# Shaping a minibinder for an HTH HARE-type domain

The target is an HTH HARE-type domain-containing protein from Pseudomonadota, possibly just one domain of it. Its binding site is a largely helical surface, rich in basic and polar side chains, with an adjoining loop.

Target sequence: MLVKGQYMTWNRQKSDLEAMMVKVLKKKKKALSLGEVVSAIQKMEPAAFSGKTPTNSLYSIVYRREKRRVENGKQPLFSIEKERNAALYSLNPKCKEIP

Starting 94-residue minibinder: MLERIHRFIRRFFRRYFRPGGLSVEQLVALFKRDSEADYRAALAQGYDPLEAYESYSLAADTAEAVLRFNEPKLPNMTAEQLAELVVTVYPEGQ

Predicted structure:
Amino acid sequence: MLVKGQYMTWNRQKSDLEAMMVKVLKKKKKALSLGEVVSAIQKMEPAAFSGKTPTNSLYSIVYRREKRRVENGKQPLFSIEKERNAALYSLNPKCKEIP
Amino acid sequence: MLERIHRFIRRFFRRYFRPGGLSVEQLVALFKRDSEADYRAALAQGYDPLEAYESYSLAADTAEAVLRFNEPKLPNMTAEQLAELVVTVYPEGQ
């Protein structure tokens, strides 16, 4: 065995959906609906969503984590604009922890 | 613990969710109340305290998120459909 126990790590680990949302919003430079974010994530990683309810799952993840951030005195990662009948998400310029 | 959480979610919506019934805010408040009660029942039955706390906290947050996100659609959903949506989202809400 020339290489024992060695494992080459790629960016193929299960993606953190919230982190992928941040990447999408950095690229787009504009506010997006959550459905548009889901579509963009699926284009970057077709297997990102394993369940039947990708938009509900992404919403639930973001809702819970943002709630926790605010409870802990941190800035939320996202800003939400309500335009017409849609909630539009963009990156929060006040959050210094956005990678 | 997962089967207990699924059973709790299904029982909750079967009991309280009626088309044209309680508001989202009322359902969220009842879910939080009932999840705390079921958490304490789980402790009395010997479930691990940390696992029970995390499980019921996630259940309450998931139910709230699903209810708020789907509020316009709720009049056209059955209790079974809503419960299964929450059950489906629950393991993915981490």
């Amino acid at each position: 065995m020339l290489v024992k126990g060695q494992y080459m790590t790629w960016n193929r680990q299960k993606s953190d959906l919230e982190a992928m949302m941040v990447k999408v919003l950095k690229k787009k430079k504009k506010a997006l609906s959550l459905g548009e974010v889901v579509s963009a994530i699926q284009k970057m990683e077709p297997a990102a969503f394993s369940g039947k309810t990708p938009t509900n799952s992404l919403y639930s993840i973001v809702y819970r984590r943002e709630k926790r951030r605010v409870e802990n005195g941190k800035q939320p990662l996202f800003s939400i604009e309500k335009e017409r009948n849609a909630a539009l998400y963009s990156l929060n310029p006040k959050c210094k922890e956005i990678p | 613990m997962l089967e207990r959480i699924h059973r709790f979610i299904r029982r909750f919506f079967r009991r309280y969710f009626r088309p044209g019934g309680l508001s989202v805010e009322q359902l969220v408040a009842l879910f939080k109340r009932d999840s705390e009660a079921d958490y304490r029942a789980a402790l009395a039955q010997g479930y691990d305290p940390l696992e029970a706390y995390e499980s019921y906290s996630l259940a309450a947050d998931t139910a709230e998120a699903v209810l708020r996100f789907n509020e316009p659609k709720l009049p056209n959903m059955t209790a079974e459909q809503l419960a299964e949506l929450v059950v489906t989202v629950y393991p993915e809400g981490q």

All structures and binding effects described here come from computation, not experiment. Each design makes changes to the parent, the best binder so far. Changed residues always belong to the binder, and their partners across the interface are marked as the target's.

## Design 1

Q: What does Leu2Arg/Ser35Met/Ser57Asp/Arg68Lys do? Binder Ser57 grazes target Arg68, while binder Arg68 hydrogen-bonds to and rests against target Tyr63. Leu2 and Ser35 make no lasting contact.

A: Predicted affinity rises, and this becomes the parent. Asp57 forms salt bridges with target Arg64 and Arg68, Lys68 keeps the hold on target Tyr63, and the other two stay off the interface. The new charge pairing is the likeliest cause, though it is not tested alone.

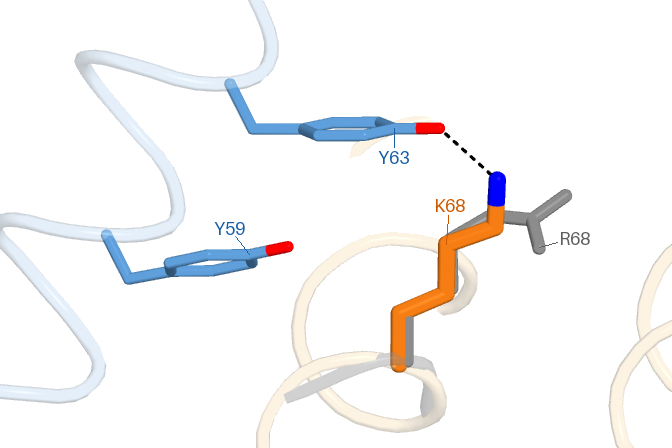
Arg68Lys near target Tyr59 and Tyr63, with the old binder laid onto the new pose (old side chain gray, new orange, target blue). Throughout, dashed lines are the polar contacts of just the one model drawn; the description keeps to bonds found in a majority of the models.

## Design 2

Q: Gly93, in binder helix 4, only brushes target Ser60, Ile61 and Arg64. How does Gly93Val fare?

A: The change is computed to be favorable and is carried forward. Val93 packs against target Ser60 and Arg64, probably filling space that glycine leaves empty.

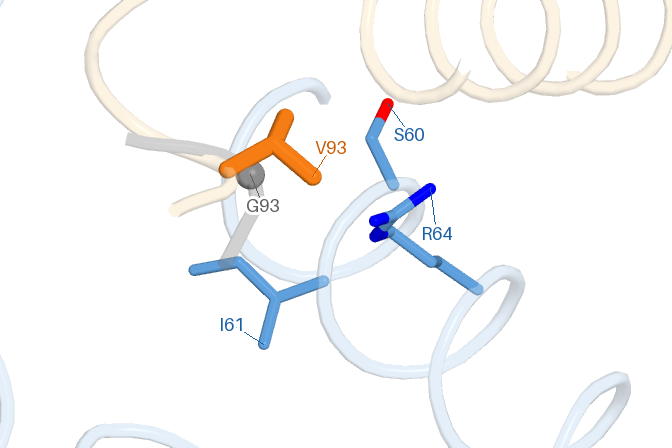
Gly93Val with target Ser60, Ile61 and Arg64.

## Design 3

Q: Leu58 lies against target Arg64, and Phe69 against target Thr55, Asn56 and Tyr59. What follows from Leu58Phe/Phe69Trp?

A: Computed binding goes down sharply, so the parent stays. Both residues keep their partners, and Trp69 also reaches target Leu34. The contacts do not explain the loss, although the larger rings may fit poorly.

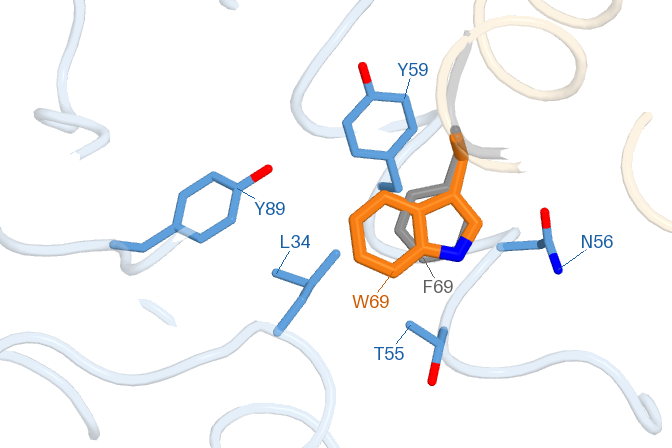
Phe69Trp among target Leu34, Thr55, Asn56 and Tyr59.

## Design 4

Q: What about Glu64Phe/Ala65Phe/Lys68Met/Asn70Gln? Glu64 and Lys68 hydrogen-bond to target Tyr63, and Glu64 also pairs with target Lys67. Ala65 sits against target Tyr59, Ser60 and Tyr63, while Asn70 hydrogen-bonds to target Asn56.

A: The set is strongly disfavored by the calculation and is dropped. The binder can no longer be placed reliably. Crowding at position 65 and the loss of polar partners are both plausible causes.

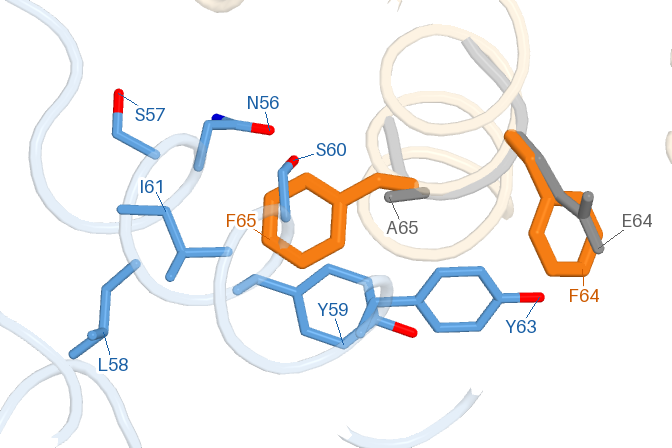
Ala65Phe and Glu64Phe laid onto the parent's pose, near target Tyr59, Ser60 and Tyr63.

## Design 5

Q: Val89, in binder helix 4, touches target Asn56. What is the effect of Val89Leu?

A: It is predicted to destabilize the complex, and valine stays. Leu89 touches target Asn56 and Ser57, but binder Asn70 and Leu85 lose their contacts with target Asn56, and binder Glu92 stops packing against target Ser57. The longer side chain seems to push its neighbors off their partners.

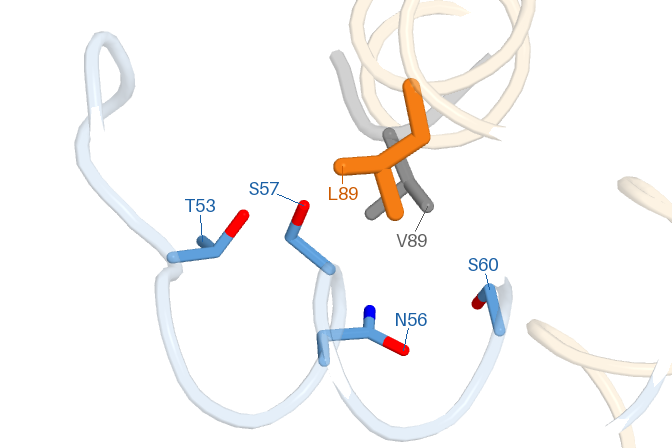
Val89Leu beside target Thr53, Asn56, Ser57 and Ser60.

## Design 6

Q: How does Leu58Glu/Asp61Tyr/Lys68Arg/Glu92Ser compare? Leu58 leans on target Arg64, Asp61 pairs with target Arg64 and Lys67, and Lys68 holds target Tyr63. Glu92 hydrogen-bonds to the target's Ser57 and Gly51 backbone.

A: Predicted affinity falls steeply, and nothing is kept. Glu58 pairs with target Arg64, Tyr61 hydrogen-bonds to target Glu71, and binder Arg68 retains target Tyr63. However, position 61 loses its salt bridges, Ser92 has no stable partner, and binder Val93 loses its packing. These losses probably outweigh the gains.

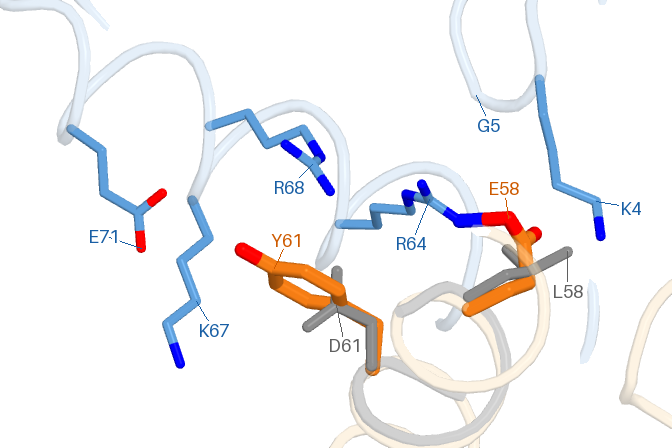
Asp61Tyr and Leu58Glu near target Arg64, Lys67, Arg68 and Glu71.

## Design 7

Q: What happens with Lys32Tyr/Ala65Tyr/Val66Gln/Leu85Tyr? Lys32 is near the like-charged target Lys67, and Ala65 meets target Tyr59, Ser60 and Tyr63. Val66 skims target Asn56 and Ser60, while Leu85 covers target Thr53 and Asn56.

A: The combination is computed to be highly unfavorable and is discarded. No dependable binding arrangement emerges. Tyrosine may be too large for position 65, though the other changes could contribute.

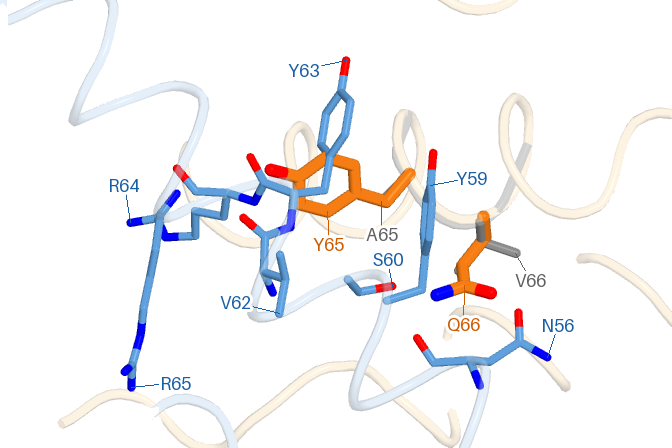
Ala65Tyr and Val66Gln laid onto the parent's pose, near target Asn56, Tyr59, Ser60 and Tyr63.

## Design 8

Q: And Lys32Asn/Leu50Tyr/Glu64Asp/Val89Met? Lys32 neighbors target Lys67, Leu50 is off the interface, Glu64 engages target Tyr63 and Lys67, and Val89 touches target Asn56.

A: Computed binding goes far down, leaving the parent in place. The binder's position becomes uncertain. Aspartate may be too short to do glutamate's job, and methionine may crowd position 89 as leucine appears to.

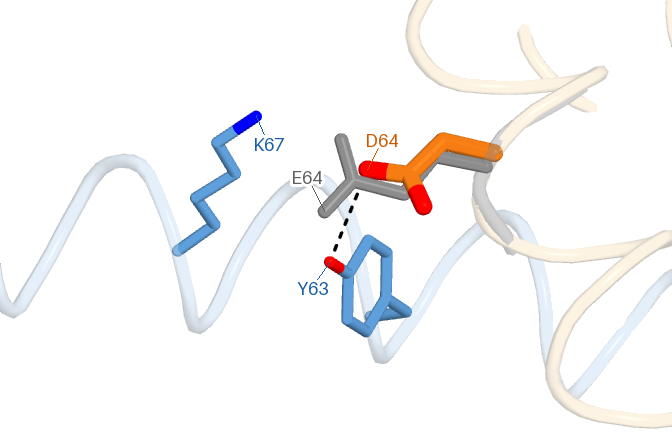
Glu64Asp with target Tyr63 and Lys67.

## Design 9

Q: What does Val66Ile/Phe69Ile/Leu85Asp/Glu92Arg bring? Val66, Phe69 and Leu85 surround target Asn56, with Phe69 extending to target Thr55 and Tyr59, and Leu85 to target Thr53. Glu92 bonds to target Gly51 and Ser57.

A: The calculation disfavors it, and it is set aside. Ile66 packs against target Asn56, but Asp85 hardly reaches that residue, and Ile69 keeps only target Tyr59. Arg92 trades the earlier bonds for one to target Ser50. Thinner packing around target Asn56 is a likely cost.

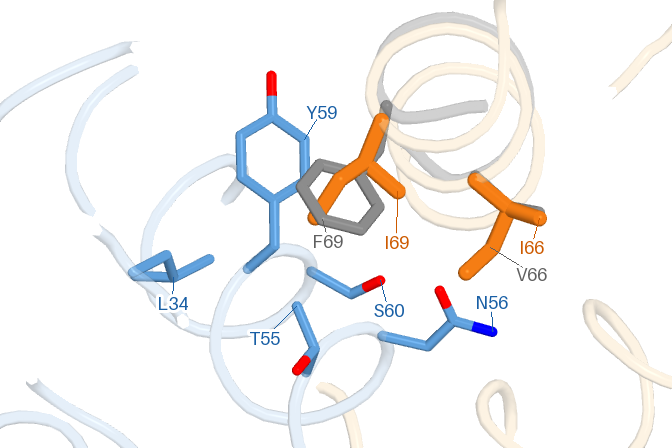
Phe69Ile and Val66Ile near target Thr55, Asn56, Tyr59 and Ser60.

## Design 10

Q: Ala65 faces target Tyr59, Ser60 and Tyr63, and Val93 rests on target Ser60 and Arg64. What comes of Ala65Ile/Val93Ile?

A: The pair is predicted to destabilize the complex greatly and is not kept. No trustworthy pose is found. Since phenylalanine and tyrosine at position 65 accompany the same result, lack of room there is the leading suspect.

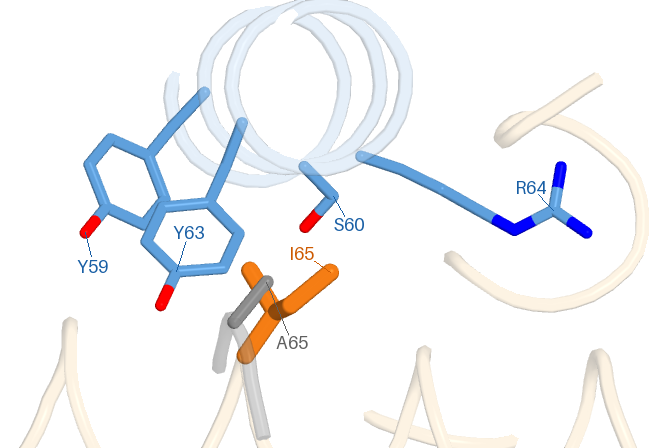
Ala65Ile with target Tyr59, Ser60, Tyr63 and Arg64.

## Design 11

Q: Leu58, in binder helix 3, lies along target Arg64. How does Leu58His do?

A: Predicted affinity falls, so leucine remains. His58 still touches target Arg64. A nonpolar, aliphatic side chain may suit the arginine's hydrocarbon stem better than a polar ring does.

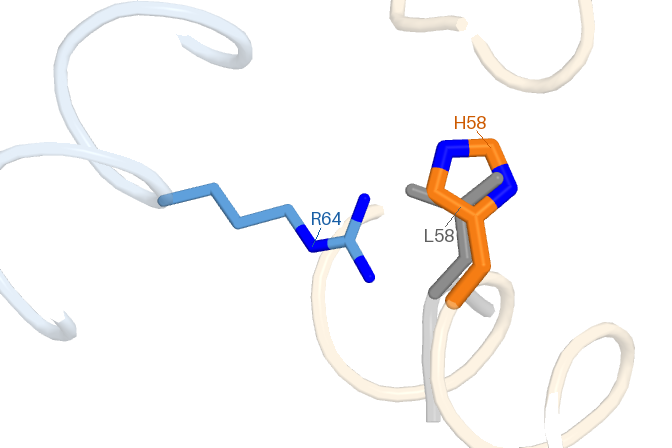
Leu58His beside target Arg64.

## Design 12

Q: Ala41, in binder helix 2, has no regular target partner. What does Ala41Arg do?

A: Computed binding is essentially unchanged, and the parent stands. Arg41 also makes no lasting contact, presumably because it is too far from the site.

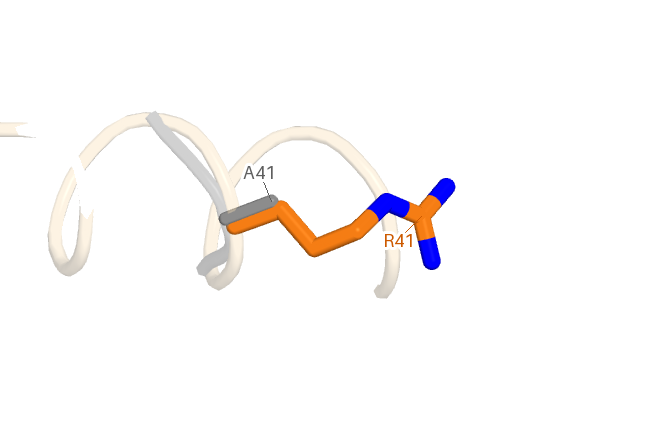
Ala41Arg, with no target residue close enough to draw.

## Design 13

Q: Phe69 spans target Thr55, Asn56 and Tyr59. What is the effect of Phe69Tyr?

A: The change is computed to be about neutral and is not adopted. Tyr69 keeps the same partners, suggesting that the shared ring does the work and the hydroxyl adds little.

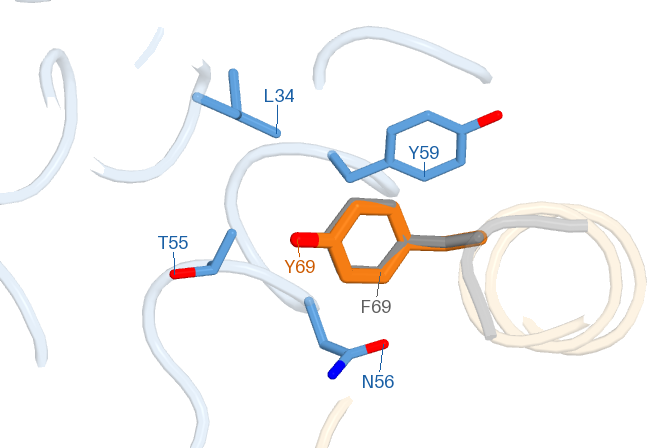
Phe69Tyr among target Leu34, Thr55, Asn56 and Tyr59.

## Design 14

Q: Lys32 sits near target Lys67, while Pro91, in binder helix 4, has no stable contact. How does Lys32Arg/Pro91Asp fare?

A: The pair is predicted to stabilize the complex, and this design becomes the parent. Neither residue gains a partner, but other contacts shift. Binder Glu92 gives up packing on target Ser57, settles against target Gly51 and hydrogen-bonds to the backbone of target Lys52. Binder Phe69 reaches target Leu34, and binder Val93 moves from target Ser60 and Arg64 to target Ser57 and Ile61. Removing proline may let the helix end reseat, though neither change is tested alone.

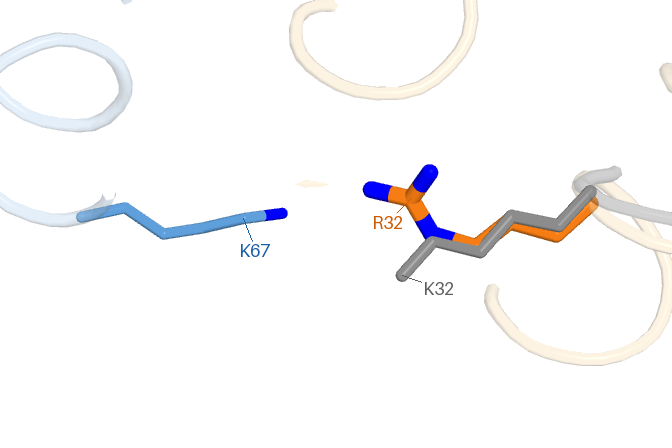
Lys32Arg near target Lys67.

## Design 15

Q: What about Ala65Leu/Lys68Gly/Glu92Ile/Gln94Arg? Ala65 and Lys68 both touch target Tyr63, Glu92 grips target Ser57 and the loop from Gly51 to Thr53, and the Gln94 backbone bonds to target Lys14.

A: Predicted affinity falls a long way, and the parent is retained. The complex cannot be modelled with confidence. Leucine may crowd position 65, while glycine and isoleucine cannot supply the former side-chain hydrogen bonds.

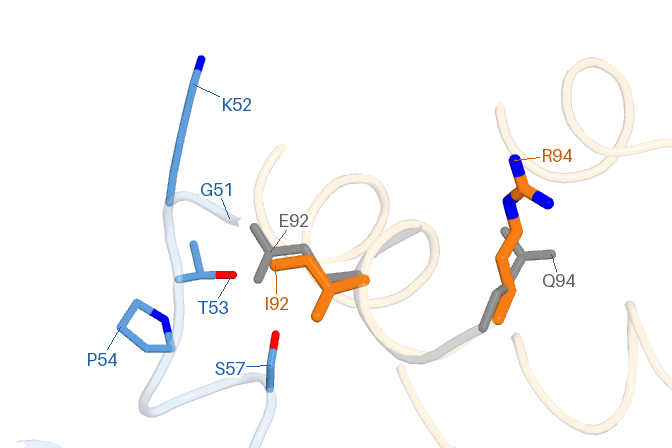
Glu92Ile and Gln94Arg laid onto the parent's pose, near target Gly51, Lys52, Thr53 and Ser57.

## Design 16

Q: What follows from Val66His/Phe69Gln/Asn70Leu/Val93Ser? Val66 grazes target Asn56, and Asn70 hydrogen-bonds to it. Phe69 covers target Leu34, Thr55, Asn56 and Tyr59, and Val93 meets target Ser57 and Ile61.

A: This set is heavily disfavored by the calculation and is dropped. His66 packs against target Asn56 and Tyr59, but Gln69 keeps only the latter. Leu70 disengages, Ser93 makes only glancing contact, and binder Leu85 loses its packing. Weaker nonpolar packing and the missing Asn70 bond probably both count.

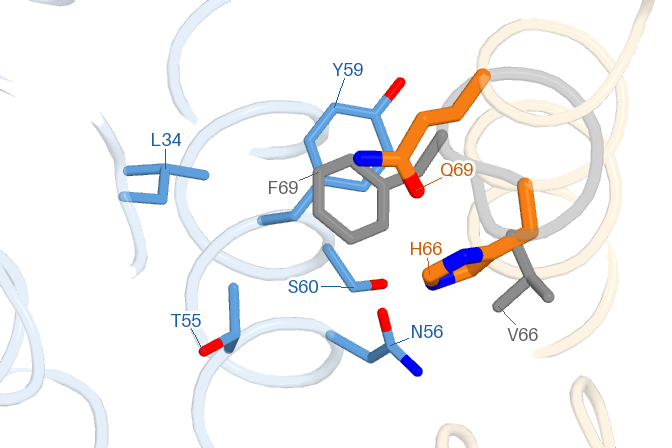
Phe69Gln and Val66His near target Leu34, Thr55, Asn56 and Tyr59.

## Design 17

Q: How does Leu85Pro/Thr88Asp/Val89Ala/Gln94Arg compare? Leu85 touches target Thr53 and Asn56, Thr88 brushes the former, and Val89 rests on the latter. The Gln94 backbone bonds to target Lys14.

A: Predicted affinity holds roughly level, so the parent stays. Pro85 and Arg94 preserve the old contacts, Ala89 shifts to target Ser57, and Asp88 hydrogen-bonds to target Lys52 and Thr53. Binder Glu92 rearranges along the loop, and binder Phe69 loses target Leu34. Gains and losses may cancel.

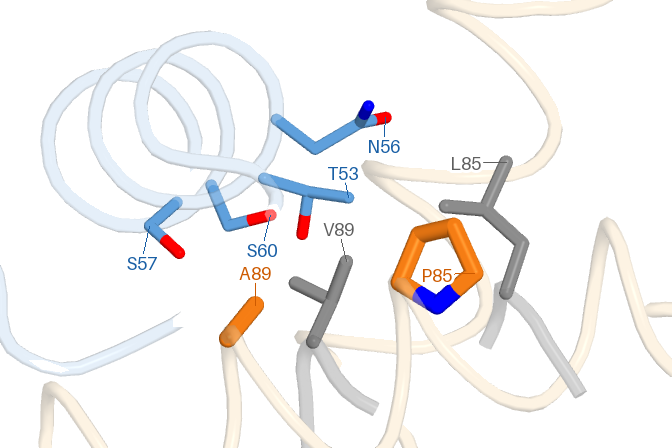
Val89Ala and Leu85Pro with target Thr53, Asn56, Ser57 and Ser60.

## Design 18

Q: What does Asp61Gln/Val66Arg/Thr88His/Glu92His do? Asp61 pairs with target Arg64 and Lys67, and Glu92 holds the target loop. Val66 lightly touches target Asn56 and Ser60, as Thr88 does target Thr53.

A: Computed binding goes down markedly, and the changes are discarded. The binder has no reliable placement. Removing two acids and adding an arginine probably suits this basic surface poorly.

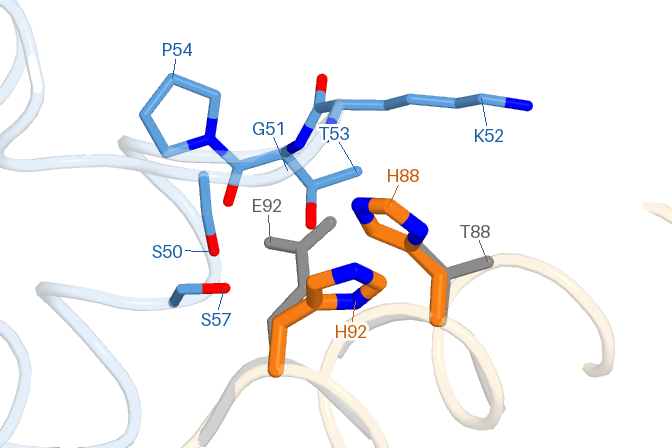
Glu92His and Thr88His laid onto the parent's pose, near target Gly51, Lys52, Thr53 and Ser57.

## What this target wants

Design 14 is the best overall, with a confidently modelled interface and predicted binding far above that of the starting binder. It carries Leu2Arg/Lys32Arg/Ser35Met/Ser57Asp/Arg68Lys/Pro91Asp/Gly93Val.

Final sequence: MRERIHRFIRRFFRRYFRPGGLSVEQLVALFRRDMEADYRAALAQGYDPLEAYESYDLAADTAEAVLKFNEPKLPNMTAEQLAELVVTVYDEVQ

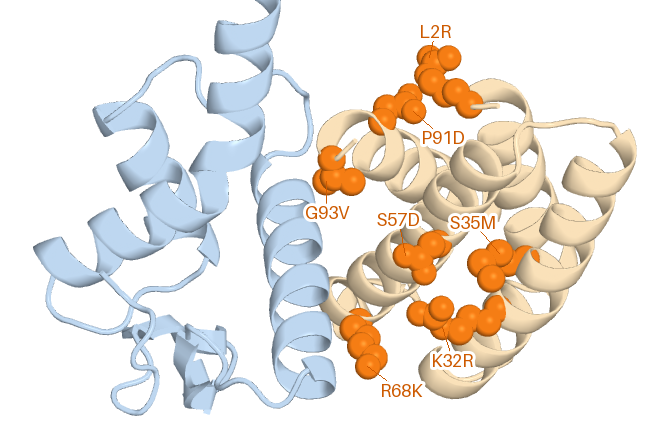
The final complex, with the target pale blue, the binder pale orange and side chains that differ from the start as orange spheres.

On binder helix 3, the predictions favor acids at 57, 61 and 64 facing target Arg64, Lys67 and Arg68, with leucine at 58 alongside. They also favor a small alanine at 65, a long hydrogen-bond donor at 68 against target Tyr63, phenylalanine or tyrosine at 69, and asparagine at 70 bonding to target Asn56.

On helix 4, they favor nonpolar packing at 85, a compact side chain at 89, valine at 93, and glutamate at 92 to hydrogen-bond with the target loop. Replacing Pro91 may help seat this region.

The predictions argue directly against histidine at 58 and leucine at 89. Combined changes also suggest avoiding bulk at 65, loss of the acids at 61 or 92, replacement of Glu64, and a larger ring or nonaromatic residue at 69. An added contact appears to be worth little if it displaces those around it.